# A helical minibinder on a bacteriophage repressor domain

The binder covered a patch of helices and a connecting loop on a bacteriophage CI repressor N-terminal domain-containing protein. This surface mixed charged side chains with exposed valines and backbone groups available for hydrogen bonds. The 63-residue starting design lay across it with two helices.

Target: MIQFDSAKNIIDRMVSAYRLKTMKALCEYFGVGISVLSNRVVRNTIPAEYIIQCALDTGANLLWLCTGEGKSNIDGVKTEKKTIEITSETLEKLERIAALKNSSAITDDEYQLLKASILKNT

Starting binder: SELEELEAGMNKLNADENKVLDEMKRVGPEKGKEFDKLEDRYNELSEKRFDLRDEYYEKKAAQ

Co-folded model of the target and the binder:
């Protein structure tokens, strides 16, 4: 069983992995309340769901996020906050699912899932 | 050196952040405005610390 670092240190590494500067910015990125991560720090509760999302989003090493040990896998990659370049193929896919939503062929929930899948693969 | 000064600044800011965190733990989120002010202070210090970190790595890469 690994020994988790403090919630503060874990969140600091997530902030670094996303190339952000504050917990506030990280909460905004996750689309959650501004105090969600500060409450984890105050309670020292491990934010497992956010750690997993960070590793998936940034390629950061999971062990490094949790413990600070090992390689981070975040050096050398300069990912601007708007680093996803929308190719014409990606744009066409987004347009097609928007048309499906507008015609009620898919629900808003289905649209959001498809949109996230398309952007994830970009 | 410049790198040593940046590192000392980051360590000081981290120490200041930990002091604010101790106050946040004592106050608790139920104290609303007081907790929010401490949270704002914490984020302010964090932003400064990460600014110094960025400068540290820029200068280190230039060596």
């Amino acid at each position: 069983m690994i020994q988790f670092d403090s919630a503060k240190n874990i969140i600091d590494r997530m902030v670094s992995a996303y190339r952000l500067k504050t917990m506030k910015a990280l909460c905004e990125y996750f689309g959650v309340g501004i105090s969600v991560l500060s409450n984890r720090v105050v309670r020292n509760t491990i934010p497992a769901e956010y750690i997993i999302q960070c590793a998936l989003d940034t390629g950061a090493n999971l062990l490094w996020l949790c413990t600070g040990e090992g390689k981070s896998n975040i050096d050398g990659v300069k990912t601007e906050k708007k680093t996803i370049e929308i190719t014409s193929e990606t744009l066409e896919k987004l347009e097609r699912i928007a048309a499906l939503k507008n015609s009620s062929a898919i629900t808003d929930d289905e649209y959001q899932l498809l949109k996230a899948s398309i952007l994830k693969n970009t | 050196s410049e790198l040593e000064e940046l590192e000392a600044g980051m360590n000081k800011l981290n120490a200041d952040e930990n002091k604010v965190l101790d106050e946040m733990k004592r106050v608790g989120p139920e104290k609303g405005k007081e907790f929010d002010k401490l949270e704002d202070r914490y984020n302010e210090l964090s932003e400064k610390r990460f600014d110094l970190r960025d400068e540290y790595y820029e200068k280190k890469a230039a060596q």

All structures and effects were computed by modelling the interface, not measured. Residues belong to the binder unless identified as the target's.

## 1. N14Y and D54Y

For N14Y with D54Y, the predicted binding verdict was favorable. On helix 1, Y14 exchanged a hydrogen bond to target K8 for packing against it, and bonded to target N9. On helix 2, D54 had only grazed target K21, whereas Y54 lay against target R19 and L20 and hydrogen-bonded to the latter's backbone. Either ring's greater reach may have helped, and both entered the current lead.

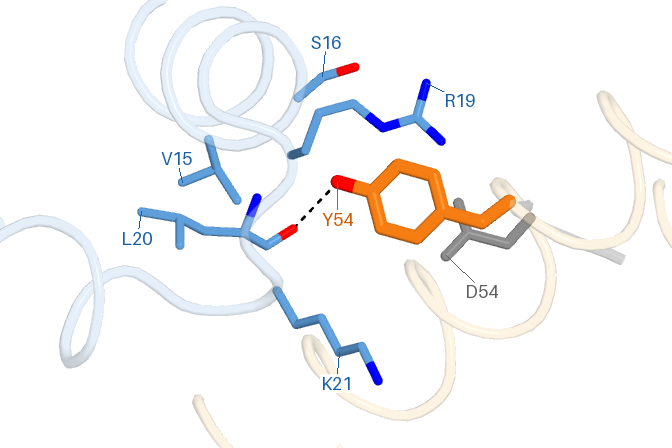
D54Y, with the old side chain gray, the new one orange, and target V15, S16, R19, L20 and K21 blue. Here and below, any dashes link polar atoms that lie close in one sampled model; some don't hold up in repeat predictions, and the text doesn't count them.

## 2. A61K

Relative to the current lead, A61K weakened the modelled association. Neither side chain, near the end of helix 2, made steady target contact. E39 lost its packing on target S35, but the contacts offered no clear explanation.

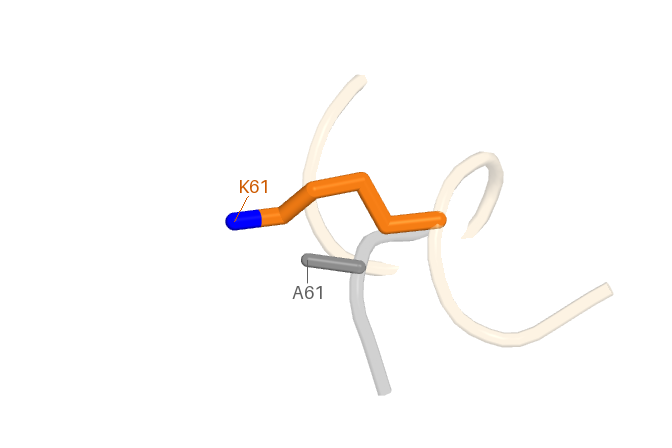
A61K, with no target residue close enough to draw.

## 3. Y14E, N43V and Y54L

The predicted affinity with Y14E, N43V and Y54L fell far below the current lead's, and the variant could not be placed reliably. It gave up both new tyrosines and the amide that had bonded to the backbone of target K24, so no single loss could be blamed.

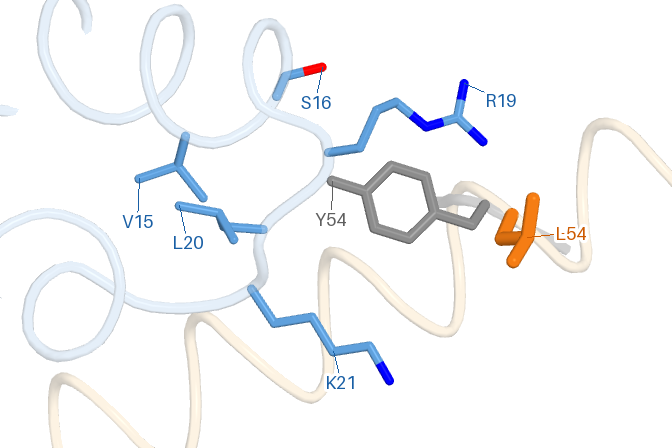
Y54L overlaid on the earlier pose, near target R19, L20 and K21.

## 4. N43L and E47S

Following N43L and E47S, computed binding was severely impaired, leaving the pose uncertain. Leucine could not supply N43's hydrogen bond to the target backbone, and serine was perhaps too short to replace E47 against target K21.

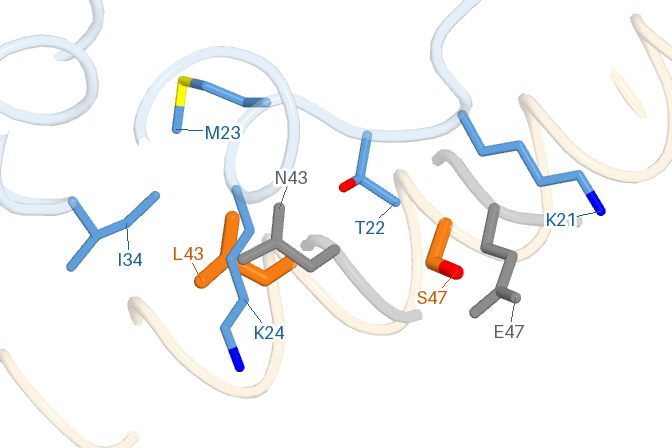
N43L and E47S beside target K21 to K24 and I34.

## 5. E17G

For E17G, the predicted verdict was strongly unfavorable, and no dependable pose emerged. E17 had formed a salt bridge with target K8, despite lying near the like-charged target D12. Losing that bridge probably mattered, and glycine may also have loosened helix 1.

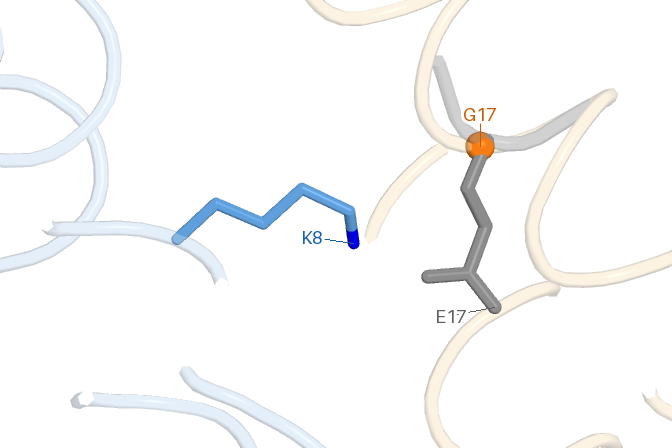
E17G overlaid on the earlier pose, beside target K8.

## 6. K25M and Y42D

Together, K25M and Y42D greatly weakened the predicted association, and the binder's placement became unclear. K25 had rested on target V42, while Y42 had bonded to target K8 and covered target M23. A short, charged aspartate seemed a poor partner for methionine, although its effect was not isolated.

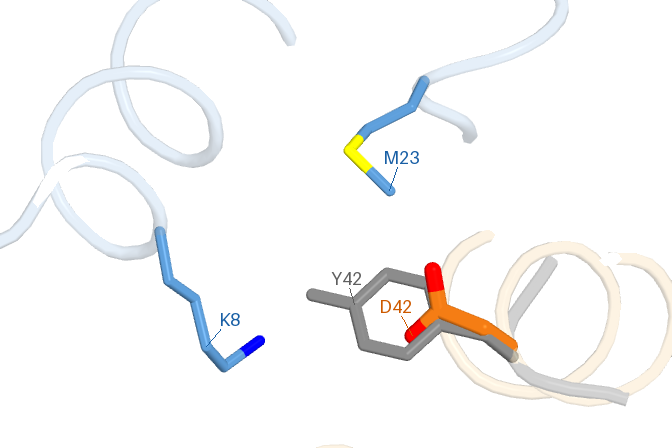
Y42D overlaid on the earlier pose, near target K8 and M23.

## 7. F50Y and Y54S

The affinity expected from F50Y and Y54S trailed the current lead's by a wide margin, with no trustworthy pose. F50 had nestled among target D12, V15, S16 and K21, where an added hydroxyl may have fitted poorly. Serine also removed the ring that had reached the target loop.

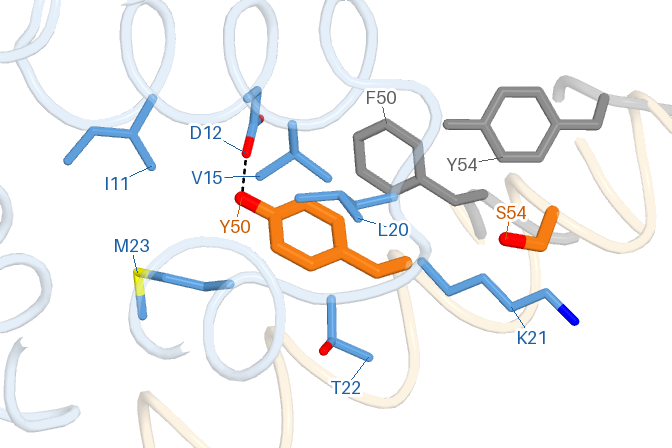
F50Y and Y54S, with target residues including D12, V15, L20 and K21.

## 8. N43Q

After N43Q, the complex showed much poorer predicted binding. N43 had touched target T22 and bonded to the backbone of target K24. Q43 instead packed on target M23 and bonded to its backbone, while Y42 lost that methionine and E39 lost target S35. One extra methylene apparently disturbed several neighbors, despite some new packing elsewhere.

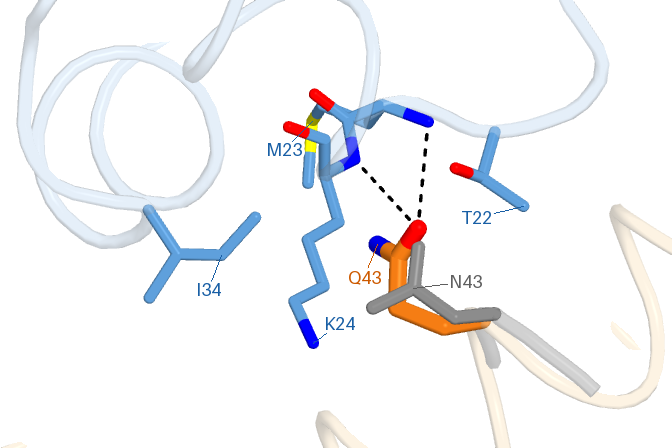
N43Q beside target T22, M23, K24 and I34.

## 9. L21I

Looking at L21I, the computed binding verdict was favorable. On helix 1, leucine had touched target K8, V41 and V42, and isoleucine kept only the first two. Among other gains and losses, E39 picked up packing on target I34, and N43 on target K24. The different branching may have seated the helices better. This variant became the current lead.

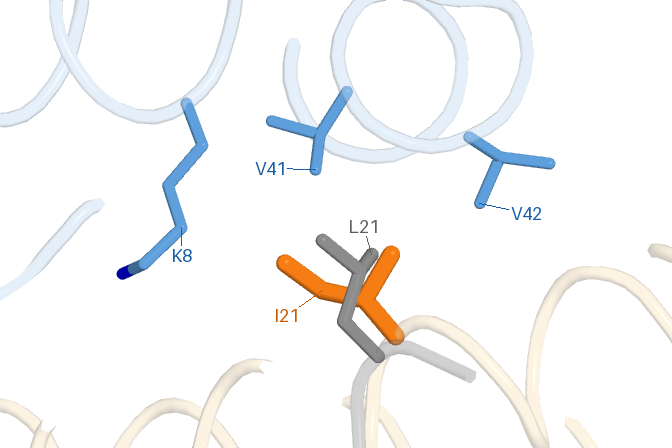
L21I beside target K8, V41 and V42.

## 10. E17I

Relative to the current lead, E17I sharply weakened the modelled association and gave no reliable pose. Since both glycine and a bulky hydrophobic residue fared badly here, the likeliest cause was the missing salt bridge to target K8.

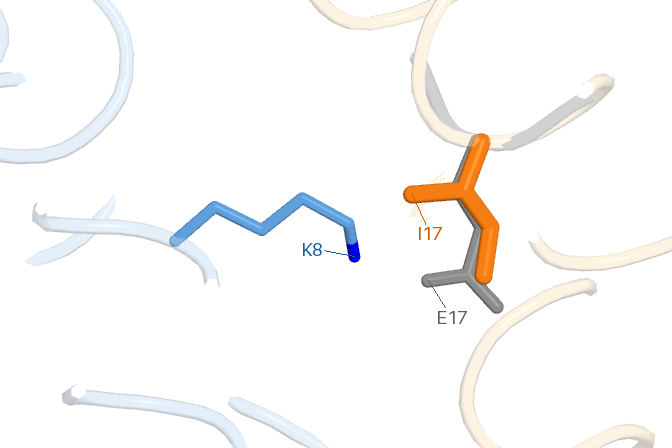
E17I overlaid on the earlier pose, beside target K8.

## 11. N43E

The predicted affinity conferred by N43E trailed that of the current lead. Glutamate preserved the hydrogen bonds to the backbone of target M23 and K24, but its packing moved from target T22 to M23. S46 also lost its bond to the backbone of target K21, possibly the cost of accommodating a longer neighbor.

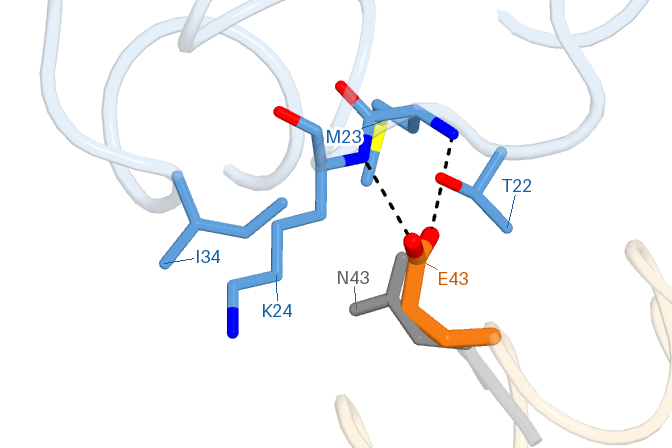
N43E beside target T22, M23, K24 and I34.

## 12. E39R and F50Y

Following E39R and F50Y, modelled binding was greatly impaired and the pose shifted. Arginine lost E39's packing on target I34 and its hydrogen bond to target S38. Y50 bonded to target D12 and traded target S16 and K21 for T22 and M23. The new bond evidently did not compensate, though either mutation could have driven the decline.

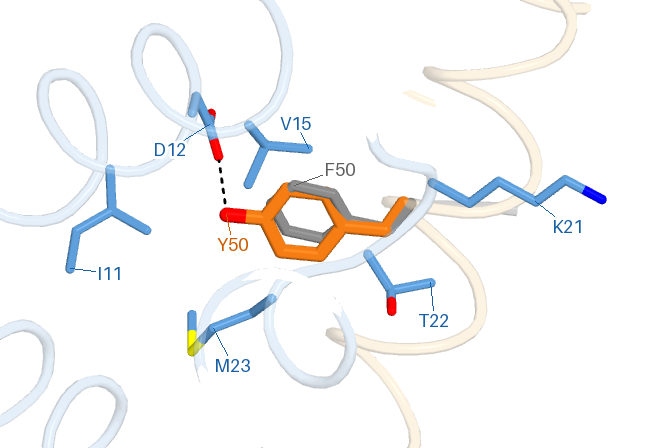
F50Y near target D12, V15, T22 and M23, with the old binder overlaid on the new pose.

## 13. K25E and S46R

For K25E with S46R, the predicted verdict was strongly unfavorable, with no convincing placement. The small S46 had bonded to the backbone of target K21, where arginine may have been too bulky. K25E also reversed a charge beside the hydrophobic target V42.

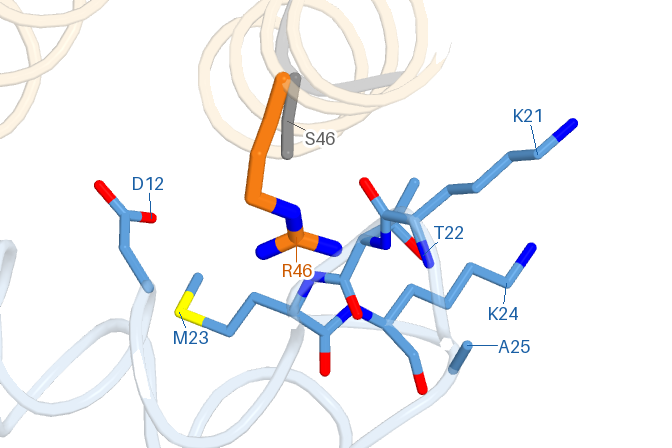
S46R overlaid on the earlier pose, near target D12 and K21 to A25.

## 14. A61K

Tried again on the current lead, which now carried I21, A61K greatly weakened the predicted association. Position 61 still made no lasting target contact. D51 lost packing on target K21, and Y54 its bond to the backbone of target L20, but how the lysine might cause this was unclear.

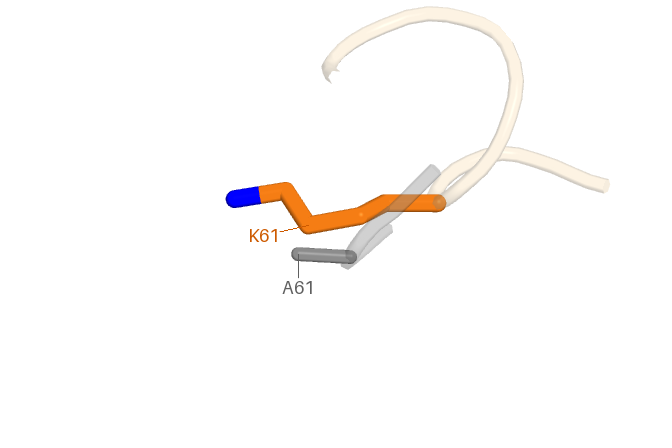
A61K, with no target residue within drawing distance.

## 15. K25L, E39H and Y54E

The computed affinity with K25L, E39H and Y54E lay far below the current lead's, and the pose was unresolved. The replaced residues had contacted three target regions: V42, I34 with S38, and the loop at L20 and K21. Their contributions could not be separated.

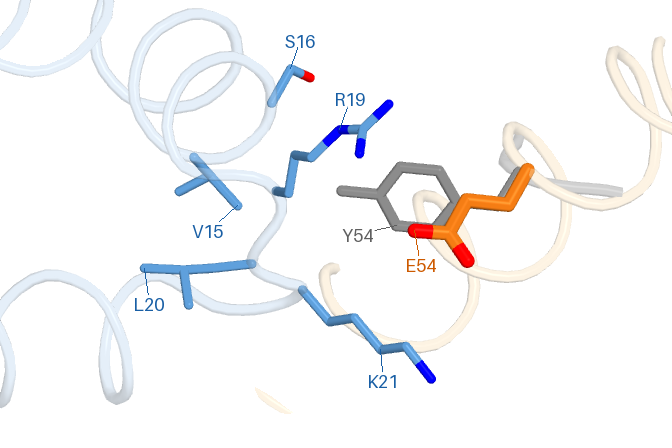
Y54E overlaid on the earlier pose, near target R19, L20 and K21.

## 16. Y14D and E47Y

After Y14D and E47Y, the complex showed impaired predicted binding. D14 gained a salt bridge with target K8, and Y47 extended its position's packing from target K21 to T22. However, Y14's packing and its bond to target N9 disappeared, and N18 and Y42 lost contacts with target K8. These losses may have outweighed the gains, which included a bridge from R53 to target D12.

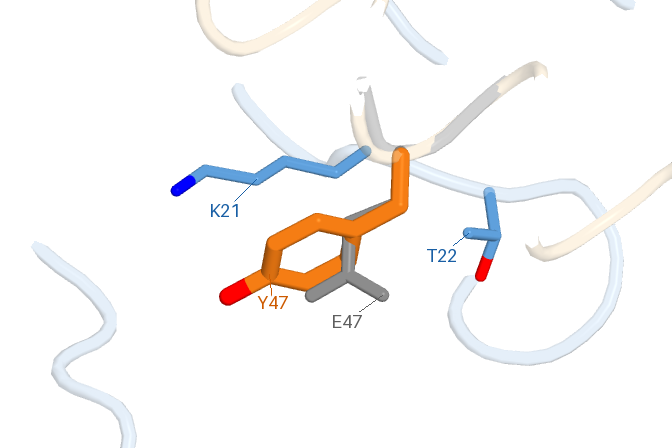
E47Y near target K21 and T22, with the old binder overlaid on the new pose.

## 17. K25Y and Y42W

For K25Y with Y42W, the modelled binding verdict was strongly unfavorable. Y25 still rested on target V42. W42 kept target M23 and reached target S38 and V41, but lacked tyrosine's hydrogen bond to target K8. N43 lost several contacts along target T22 to K24, suggesting that the larger ring displaced its neighbor, although K25Y may have contributed.

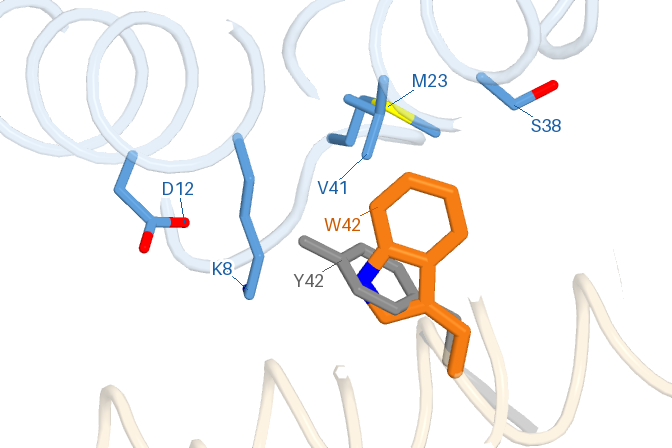
Y42W among target K8, D12, M23, S38 and V41.

## 18. D36K, N43E and R53K

Relative to the current lead, D36K, N43E and R53K strengthened the predicted association. E43 kept the bonds to the backbone of target M23 and K24, adding a hydrogen bond to target T22 and packing on target I34. K53 bonded to target S16, which R53 had only brushed, while position 36 made no steady contact before or after. Because N43E alone had been unfavorable, one or both companions presumably made the difference, perhaps by helping it settle. All three were kept.

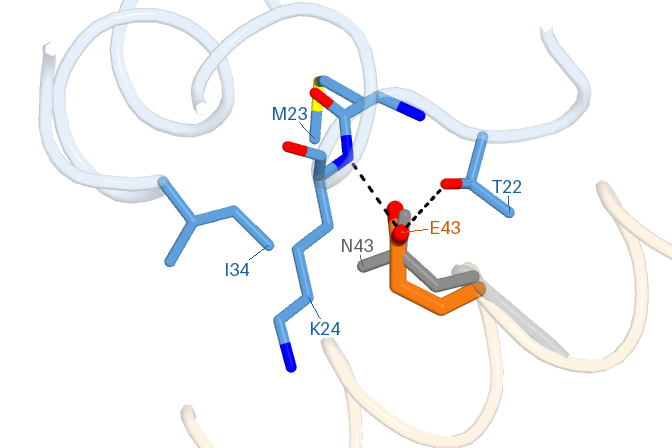
N43E beside target T22, M23, K24 and I34.

## What the target wanted from a binder

Variant 18 was the best overall, with far better predicted binding than the start. It carried N14Y, L21I, D36K, N43E, R53K and D54Y.

Final binder: SELEELEAGMNKLYADENKVIDEMKRVGPEKGKEFKKLEDRYEELSEKRFDLKYEYYEKKAAQ

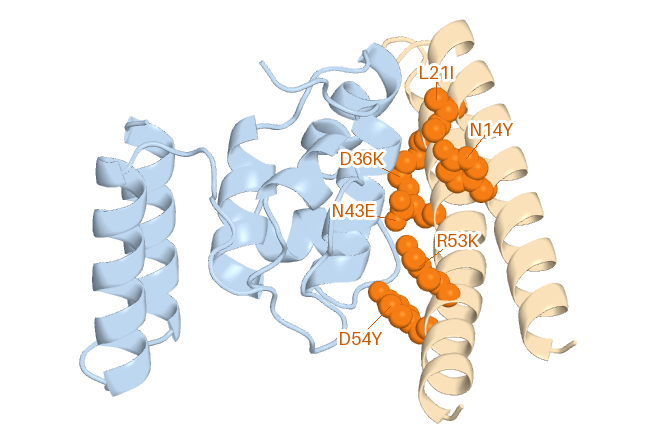
The final complex, with the target pale blue, the binder pale orange and side chains that differ from the start as orange spheres.

On helix 1, the predictions favored surrounding target K8 with an acid at 17, isoleucine at 21 and tyrosine at 14. Single mutations supported the first two, while the tyrosine was tested only in combinations. M24 and K25, joined by F35 from helix 2, covered target V42.

On helix 2, they favored close-fitting rings: Y42 between target K8 and M23, F50 over target V15, and Y54 against target R19 and L20. Polar side chains supplied hydrogen bonds, from E39 to target S38 and from S46 and position 43 to the target backbone. Asparagine suited 43, as did glutamate when accompanied by K36 and K53. R49 and D51 added salt bridges to target D12 and K21, respectively.

The predictions argued against removing the acid at 17, glutamine at 43 and, for unclear reasons, lysine at 61. Less certainly, because the mutations came in groups, they disfavored hydrophobic residues at 43, bulk at 46, and replacing K25, E39 or the rings at 14, 42, 50 and 54.